Engineer: The target is ubiquitin-conjugating enzyme E2 C.

Target sequence: RCTPAWQELMTLMMSGDKGISAFPESDNLFKCIGTIHGAAGTGYEGLRYKLSLEFPSGYPYNAPTVQFLTPCYHPNVDTQGDICLDILKDKWSALYDVRTILLSIQSLLGEPNMDSPLNTHAAELWKNPTAFKKYLQETYSKQVTSQEP

Starting minibinder: SESFEELDEEFKELREEWKQQMKENADLIDPEMRDFFDKFLSILERHFQKAEEPEEKERLVEELRPMLEMMKDYLKKLKEERENQ

Analyst: All structures and binding effects here are computed predictions, not laboratory measurements.

Engineer: Binder E32 hydrogen-bonds to target S21, and binder M70 rests against target M10 and T11. Tighter or looser binding after E32I and M70I?

Analyst: Much looser, by prediction, so the start remains the working design. No reliable bound arrangement emerges, and either swap could be responsible.

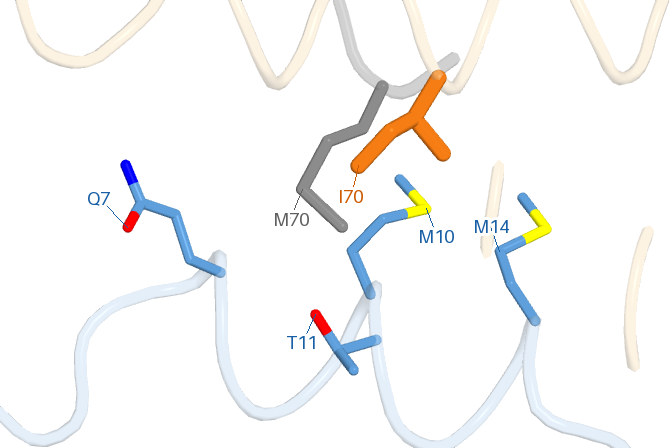
M70I near target Q7, M10, T11 and M14, with the old side chain gray, the new orange and target residues blue. Dashes in these pictures mark polar contacts in a single prediction; only those that persist from model to model count as bonds in the text.

Engineer: Binder L68, in helix 3, has no lasting target contact. What does L68Y do to binding?

Analyst: It strengthens predicted binding, giving a new working design. The tyrosine makes no lasting contact either. Binder F37 gains target M10 and M14, binder H47 gains target L29, and binder M71 loses target M10, suggesting an indirect effect on how the helices sit.

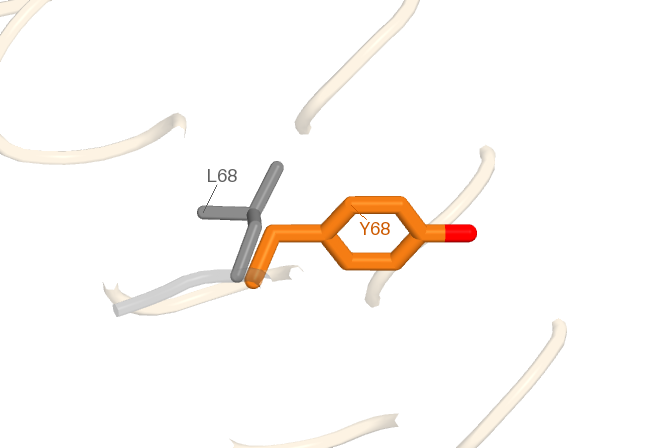
L68Y, with no target residue close enough to draw.

Engineer: Next come M33E, F40V, H47N and R59L. Binder M33 touches target M13; F40 covers target W6, L9, M10 and P24; H47 meets target L29 and the D27 backbone; R59 lacks steady contact. Which binds more tightly, this or the working design?

Analyst: The working design, by a wide predicted margin. Glutamate keeps target M13, valine keeps only target W6, and neither asparagine nor leucine engages. Lost hydrophobic coverage may contribute.

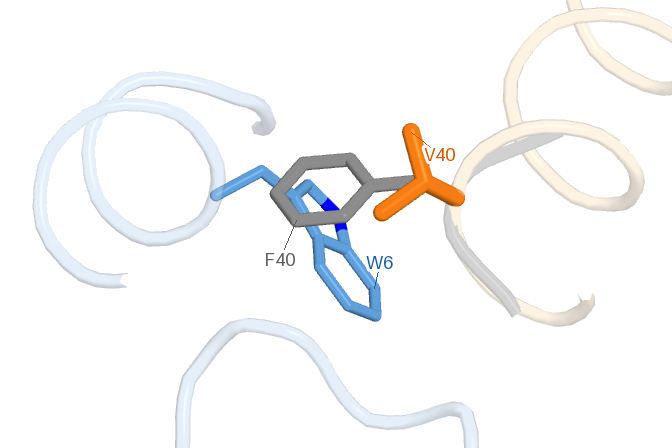
F40V beside target W6, with the old binder laid onto the new pose.

Engineer: Binder K39 touches target P24, P66 grazes target Q7, and E2 and R59 lack steady contacts. Is binding lost with E2L, K39A, R59F and P66I?

Analyst: No, a gain is predicted, and all four join the working design. Alanine meets target F23, phenylalanine target P4 and isoleucine target Q7, while leucine stays unengaged. Added nonpolar contact and removing a proline from helix 3 could both help.

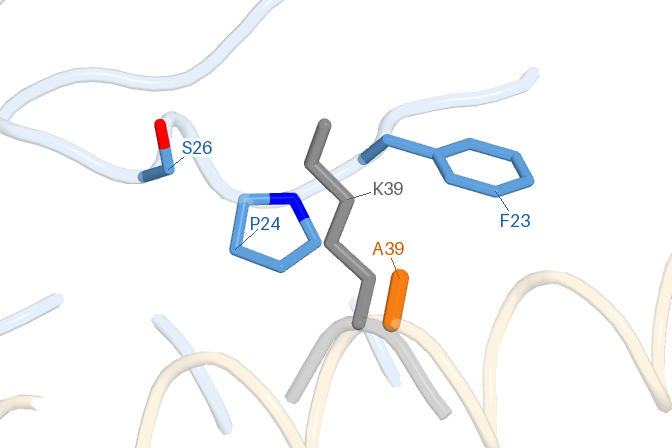
K39A beside target F23, P24 and S26.

Engineer: Binder E32 hydrogen-bonds to target S21 and touches target M13 and F23. I43 meets target P24 and S26, H47 meets target L29 and the S26 backbone, and L75 has no steady partner. Do E32R, I43L, H47E and L75I enhance affinity?

Analyst: No, predicted affinity is diminished. Arginine loses target M13, leucine shifts to target W6, P24 and L29, glutamate loses the backbone hydrogen bond, and binder I75 stays unengaged. The losses may outweigh packing gained elsewhere.

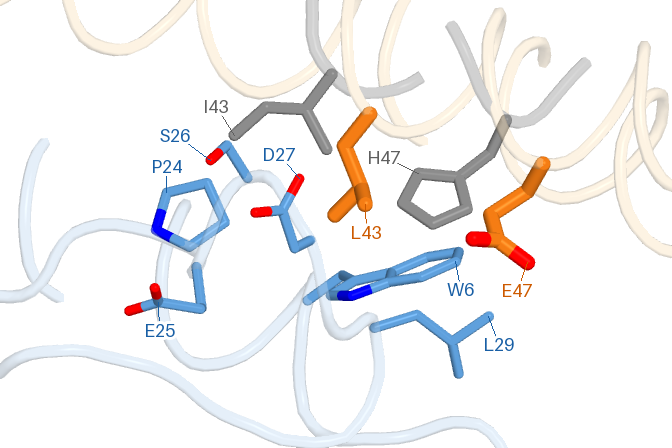
I43L and H47E near target W6, P24, S26 and L29.

Engineer: With binder E32 again on target S21 and I43 on target P24 and S26, classify E32D plus I43Q as affinity-enhancing, affinity-reducing or neutral.

Analyst: Affinity-reducing, as modelled. The shorter aspartate loses the hydrogen bond and only skims target M13 and F23. Glutamine touches target W6 and bonds to the target's S26 backbone, apparently without compensating.

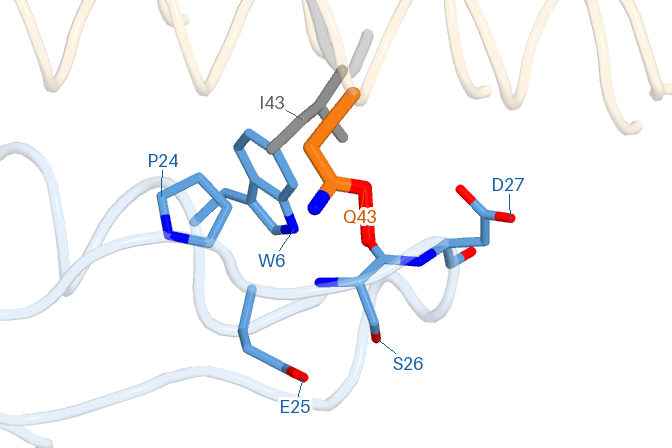
I43Q near target W6, P24 and S26.

Engineer: Binder E32 and D35 touch target F23, while binder M67 and M70 share target Q7 and M10. Tighter or looser after E32Y, D35F, M67Y and M70S?

Analyst: Far looser, the prediction says. The binder's placement is too uncertain for contacts to explain why.

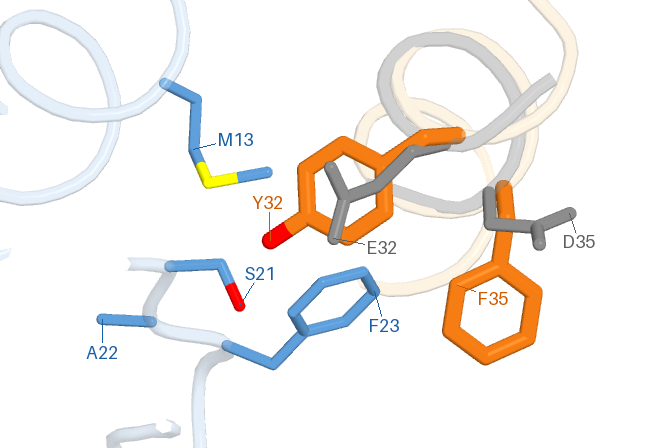
E32Y and D35F near target M13, S21 and F23, with the variant laid onto the earlier design's pose.

Engineer: Binder E32 bonds to target S21, M33 covers target M13 and M14, R46 grazes target S26, and F59 meets target P4. What do E32R, M33V, R46H and F59V do?

Analyst: They weaken predicted binding. Binder R32 and V33 make only glancing contacts around target M13, H46 has no steady partner, and V59 moves to target C2. Looser packing at both ends of the site is plausible.

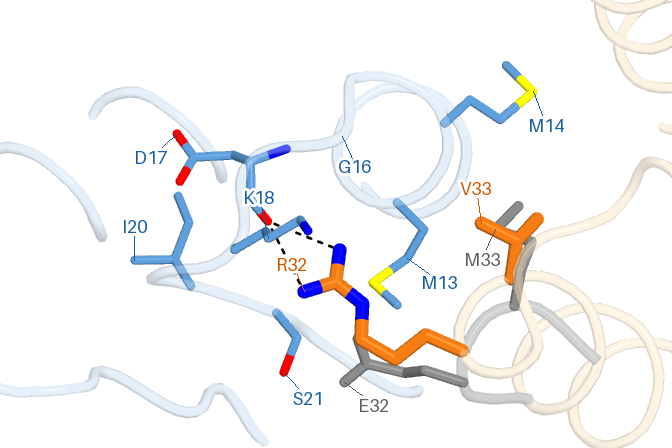
E32R and M33V near target M13, M14, D17 and S21.

Engineer: Binder F36 nestles among target L9, M10, M13, F23 and P24. M33 touches target M13 and M14, I43 target P24 and S26, and L44 target W6. Which binds more tightly, the working design or one with M33T, F36R, I43N and L44F?

Analyst: The working design is predicted to, by far. Threonine disengages, arginine and asparagine merely brush the target, and phenylalanine keeps target W6. A charge probably suits the greasy patch around binder position 36 poorly, though that swap isn't isolated.

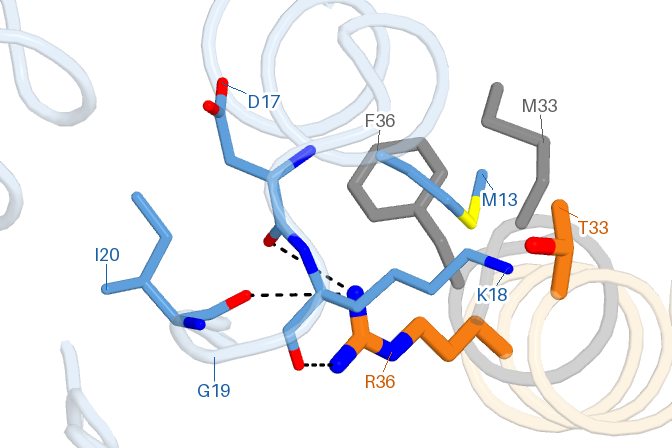
F36R and M33T near target M13, D17 and I20, with the old binder laid onto the new pose.

Engineer: Binder E32 and H47 hydrogen-bond to target S21 and S26 respectively; F59 touches target P4, and Y74 target M14. Is binding lost with E32N, H47I, F59Y and Y74E?

Analyst: Yes, predicted binding declines sharply. Asparagine disengages, isoleucine touches target W6 and L29, tyrosine bonds to target T3, and glutamate keeps target M14. Both original hydrogen bonds vanish, which may outweigh even a new salt bridge from binder K50 to target D27.

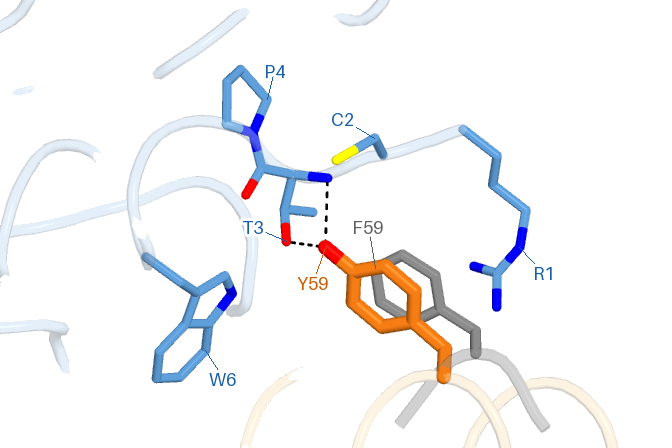
F59Y near target C2, T3 and P4.

Engineer: Binder E32 bonds to target S21, F36 fills that greasy patch, F37 touches target M10 and M14, and I66 target Q7. Do E32Q, F36S, F37L and I66L enhance affinity?

Analyst: No, expected affinity is greatly diminished. Glutamine disengages, binder S36 and L37 reach only target M13, and L66 grazes target Q7. Binder F40 spreads into the patch but seemingly cannot replace the missing rings.

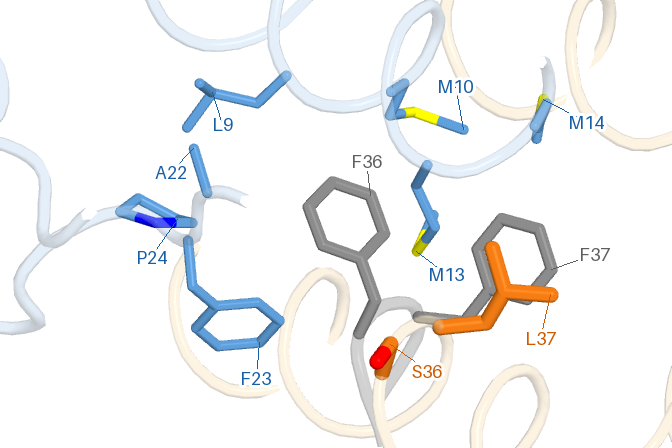
F36S and F37L near target M10, M13, M14 and F23.

Engineer: Binder M33 lies against target M13 and M14. How would you classify M33F alone?

Analyst: Strongly affinity-reducing in the prediction. Phenylalanine keeps both partners, although binder E32 loses target F23. The contacts explain little; methionine's flexibility may matter.

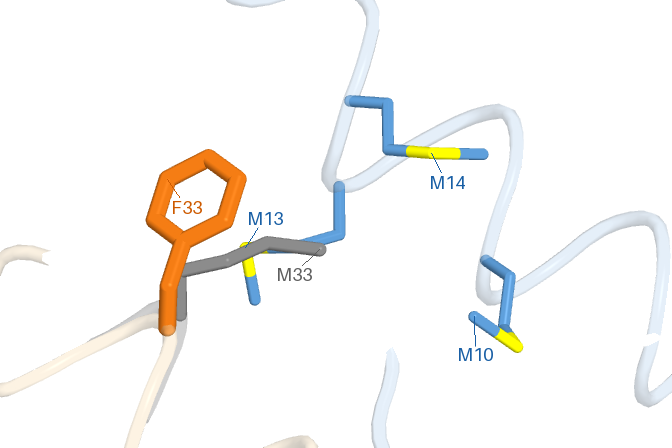
M33F beside target M10, M13 and M14.

Engineer: Binder M70 rests on target Q7 and M10. Tighter or looser after M70V?

Analyst: Much looser, as computed. Valine trades target Q7 for M14, while binder E32, F59 and E63 lose target F23, P4 and W6 respectively. A long, unbranched side chain may seat helix 3 better, consistent with the earlier isoleucine and serine designs.

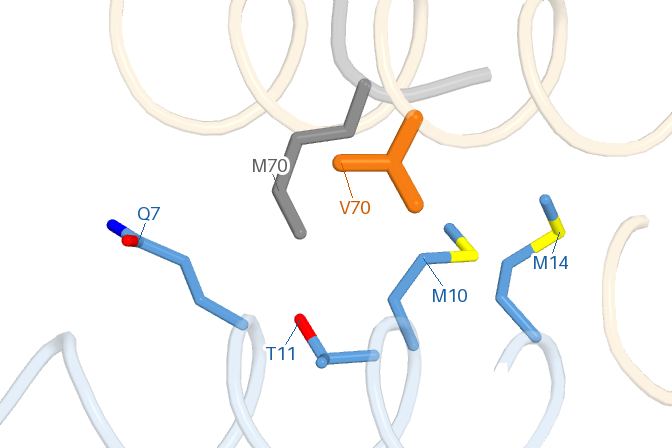
M70V beside target Q7, M10, T11 and M14.

Engineer: Binder I43 sits against target P24 and S26. What does I43K do?

Analyst: It greatly weakens predicted binding. Lysine keeps both and adds target E25, while binder E63 loses target W6. That hardly explains the drop. Since the leucine design also falls behind, isoleucine's shape may matter alongside its nonpolar character.

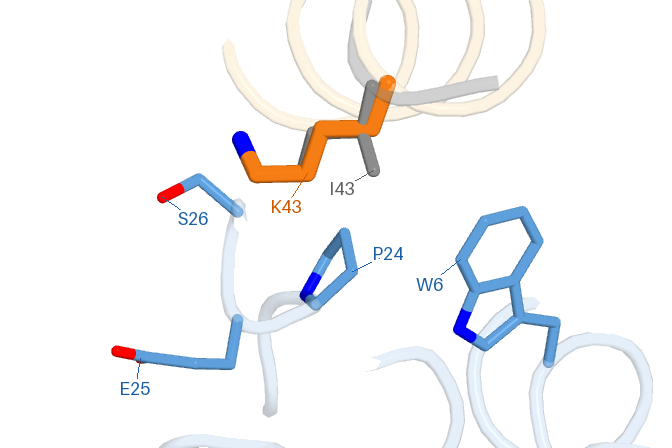
I43K near target W6, P24, E25 and S26.

Engineer: Binder L60 leans on target W6. Which binds more tightly, L60K or the working design?

Analyst: The working design, with a large predicted lead. Lysine leaves the tryptophan and only brushes target L29, and binder F59 loses target P4. The tryptophan probably prefers a nonpolar neighbour here.

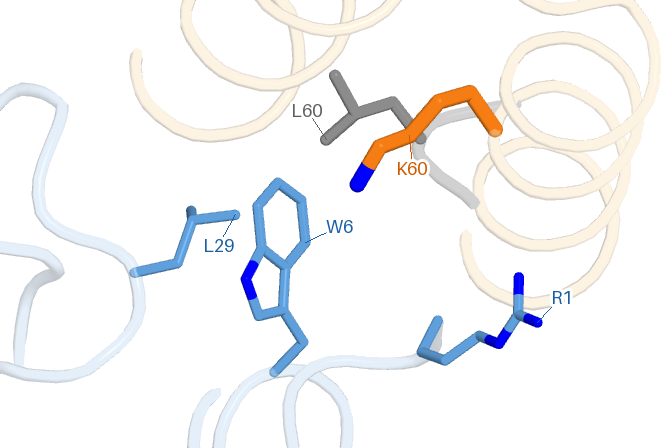
L60K near target R1, W6 and L29.

Engineer: Binder F36 spans target L9, M10, M13, F23 and P24, and H47 bonds to the target's S26 backbone. Is binding lost with F36M and H47Q?

Analyst: Yes, modelled binding falls steeply. Methionine misses target L9 and M10, and glutamine retains target L29 without the hydrogen bond. Either loss could matter.

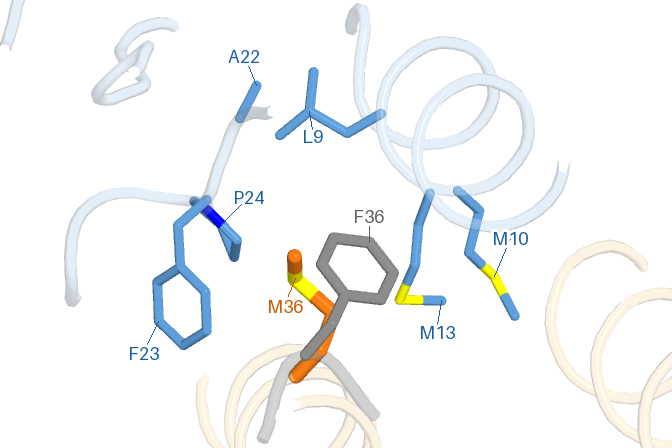
F36M among target L9, M10, M13, F23 and P24.

Engineer: Binder F36 covers that same patch, and F40 touches target W6. Do F36G and F40I enhance affinity?

Analyst: No, predicted affinity is much diminished. Glycine scarcely reaches target M13 and F23, and isoleucine shifts to target M10 and P24. Glycine likely leaves a gap and may loosen helix 2.

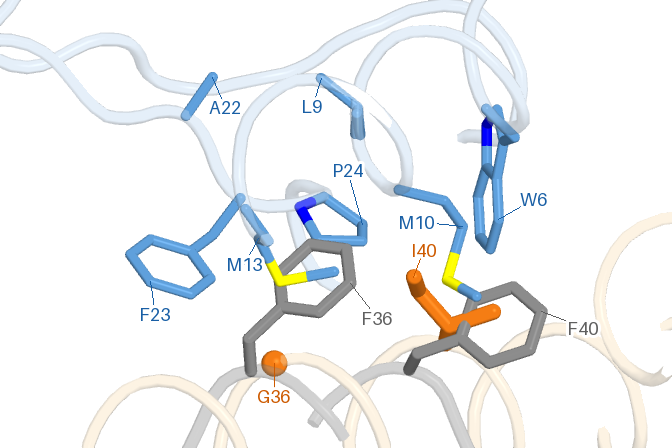
F36G and F40I near target W6, M10, M13 and F23.

Engineer: Binder D30, in a loop, has no steady target partner, and M71 grazes target M14. How would you classify D30R with M71A?

Analyst: Affinity-enhancing, by prediction, and both enter the working design. Arginine hydrogen-bonds to the target's M13 backbone, while alanine skims target M10. Arginine's long reach may add an anchor, though neither swap is isolated.

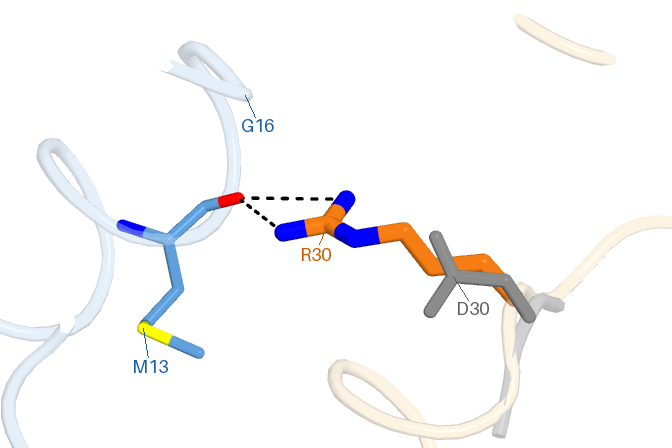
D30R beside target M13 and G16.

Engineer: Binder D35 touches target F23 and I66 target Q7; binder Q49 and D73 lack steady contacts. Tighter or looser after D35E, Q49K, I66V and D73E?

Analyst: Neither, really: predicted binding is about the same, so the working design stays. Glutamate and valine keep the old partners, and the other two remain unengaged. These mostly conservative swaps seem to preserve the fit.

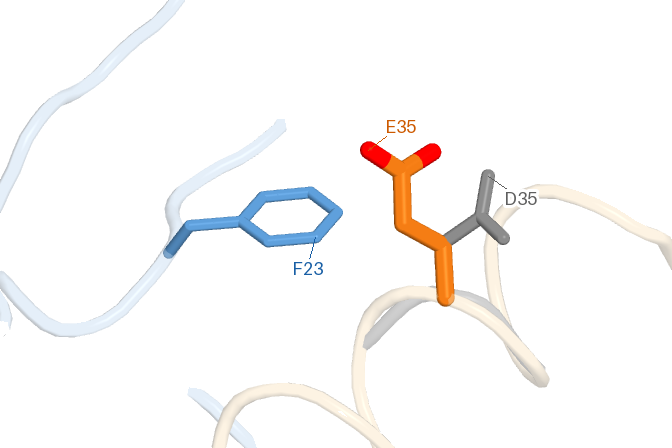
D35E beside target F23.

Engineer: Which design comes out best overall?

Analyst: The one carrying E2L, D30R, K39A, R59F, P66I, L68Y and M71A. It is predicted to bind far better than the start, with a confidently modelled interface.

Final sequence: SLSFEELDEEFKELREEWKQQMKENADLIRPEMRDFFDAFLSILERHFQKAEEPEEKEFLVEELRIMYEMAKDYLKKLKEERENQ

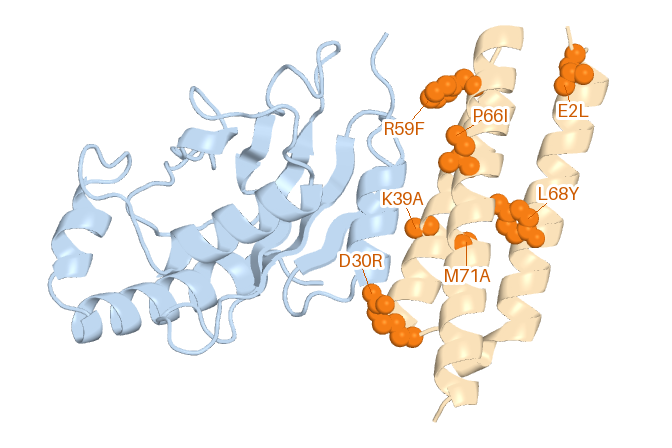
The final complex, with the target pale blue, the binder pale orange and side chains that differ from the start as orange spheres.

Engineer: What does this target want from a binder?

Analyst: The predictions favor a largely hydrophobic face on binder helices 2 and 3. Aromatic F36 covers the patch between target M10 and F23, with binder F37 alongside, while binder F40, L44, L60 and M67 surround target W6. Single swaps give the clearest support for flexible methionines at binder positions 33 and 70, isoleucine at 43 and leucine at 60.

Around that core, they favor hydrogen bonds from binder E32 to target S21, and from binder R30 and H47 to the target backbone at M13 and S26 respectively. Binder F59 on target P4 and a branched nonpolar residue at 66 on target Q7 also look useful, though all this evidence comes from combined swaps.

They argue against lysine at binder positions 43 or 60, phenylalanine at 33, valine at 70 and, less directly, replacing the ring at 36. Positions without target contact deserve attention too, since tyrosine at binder position 68 improves predicted binding on its own.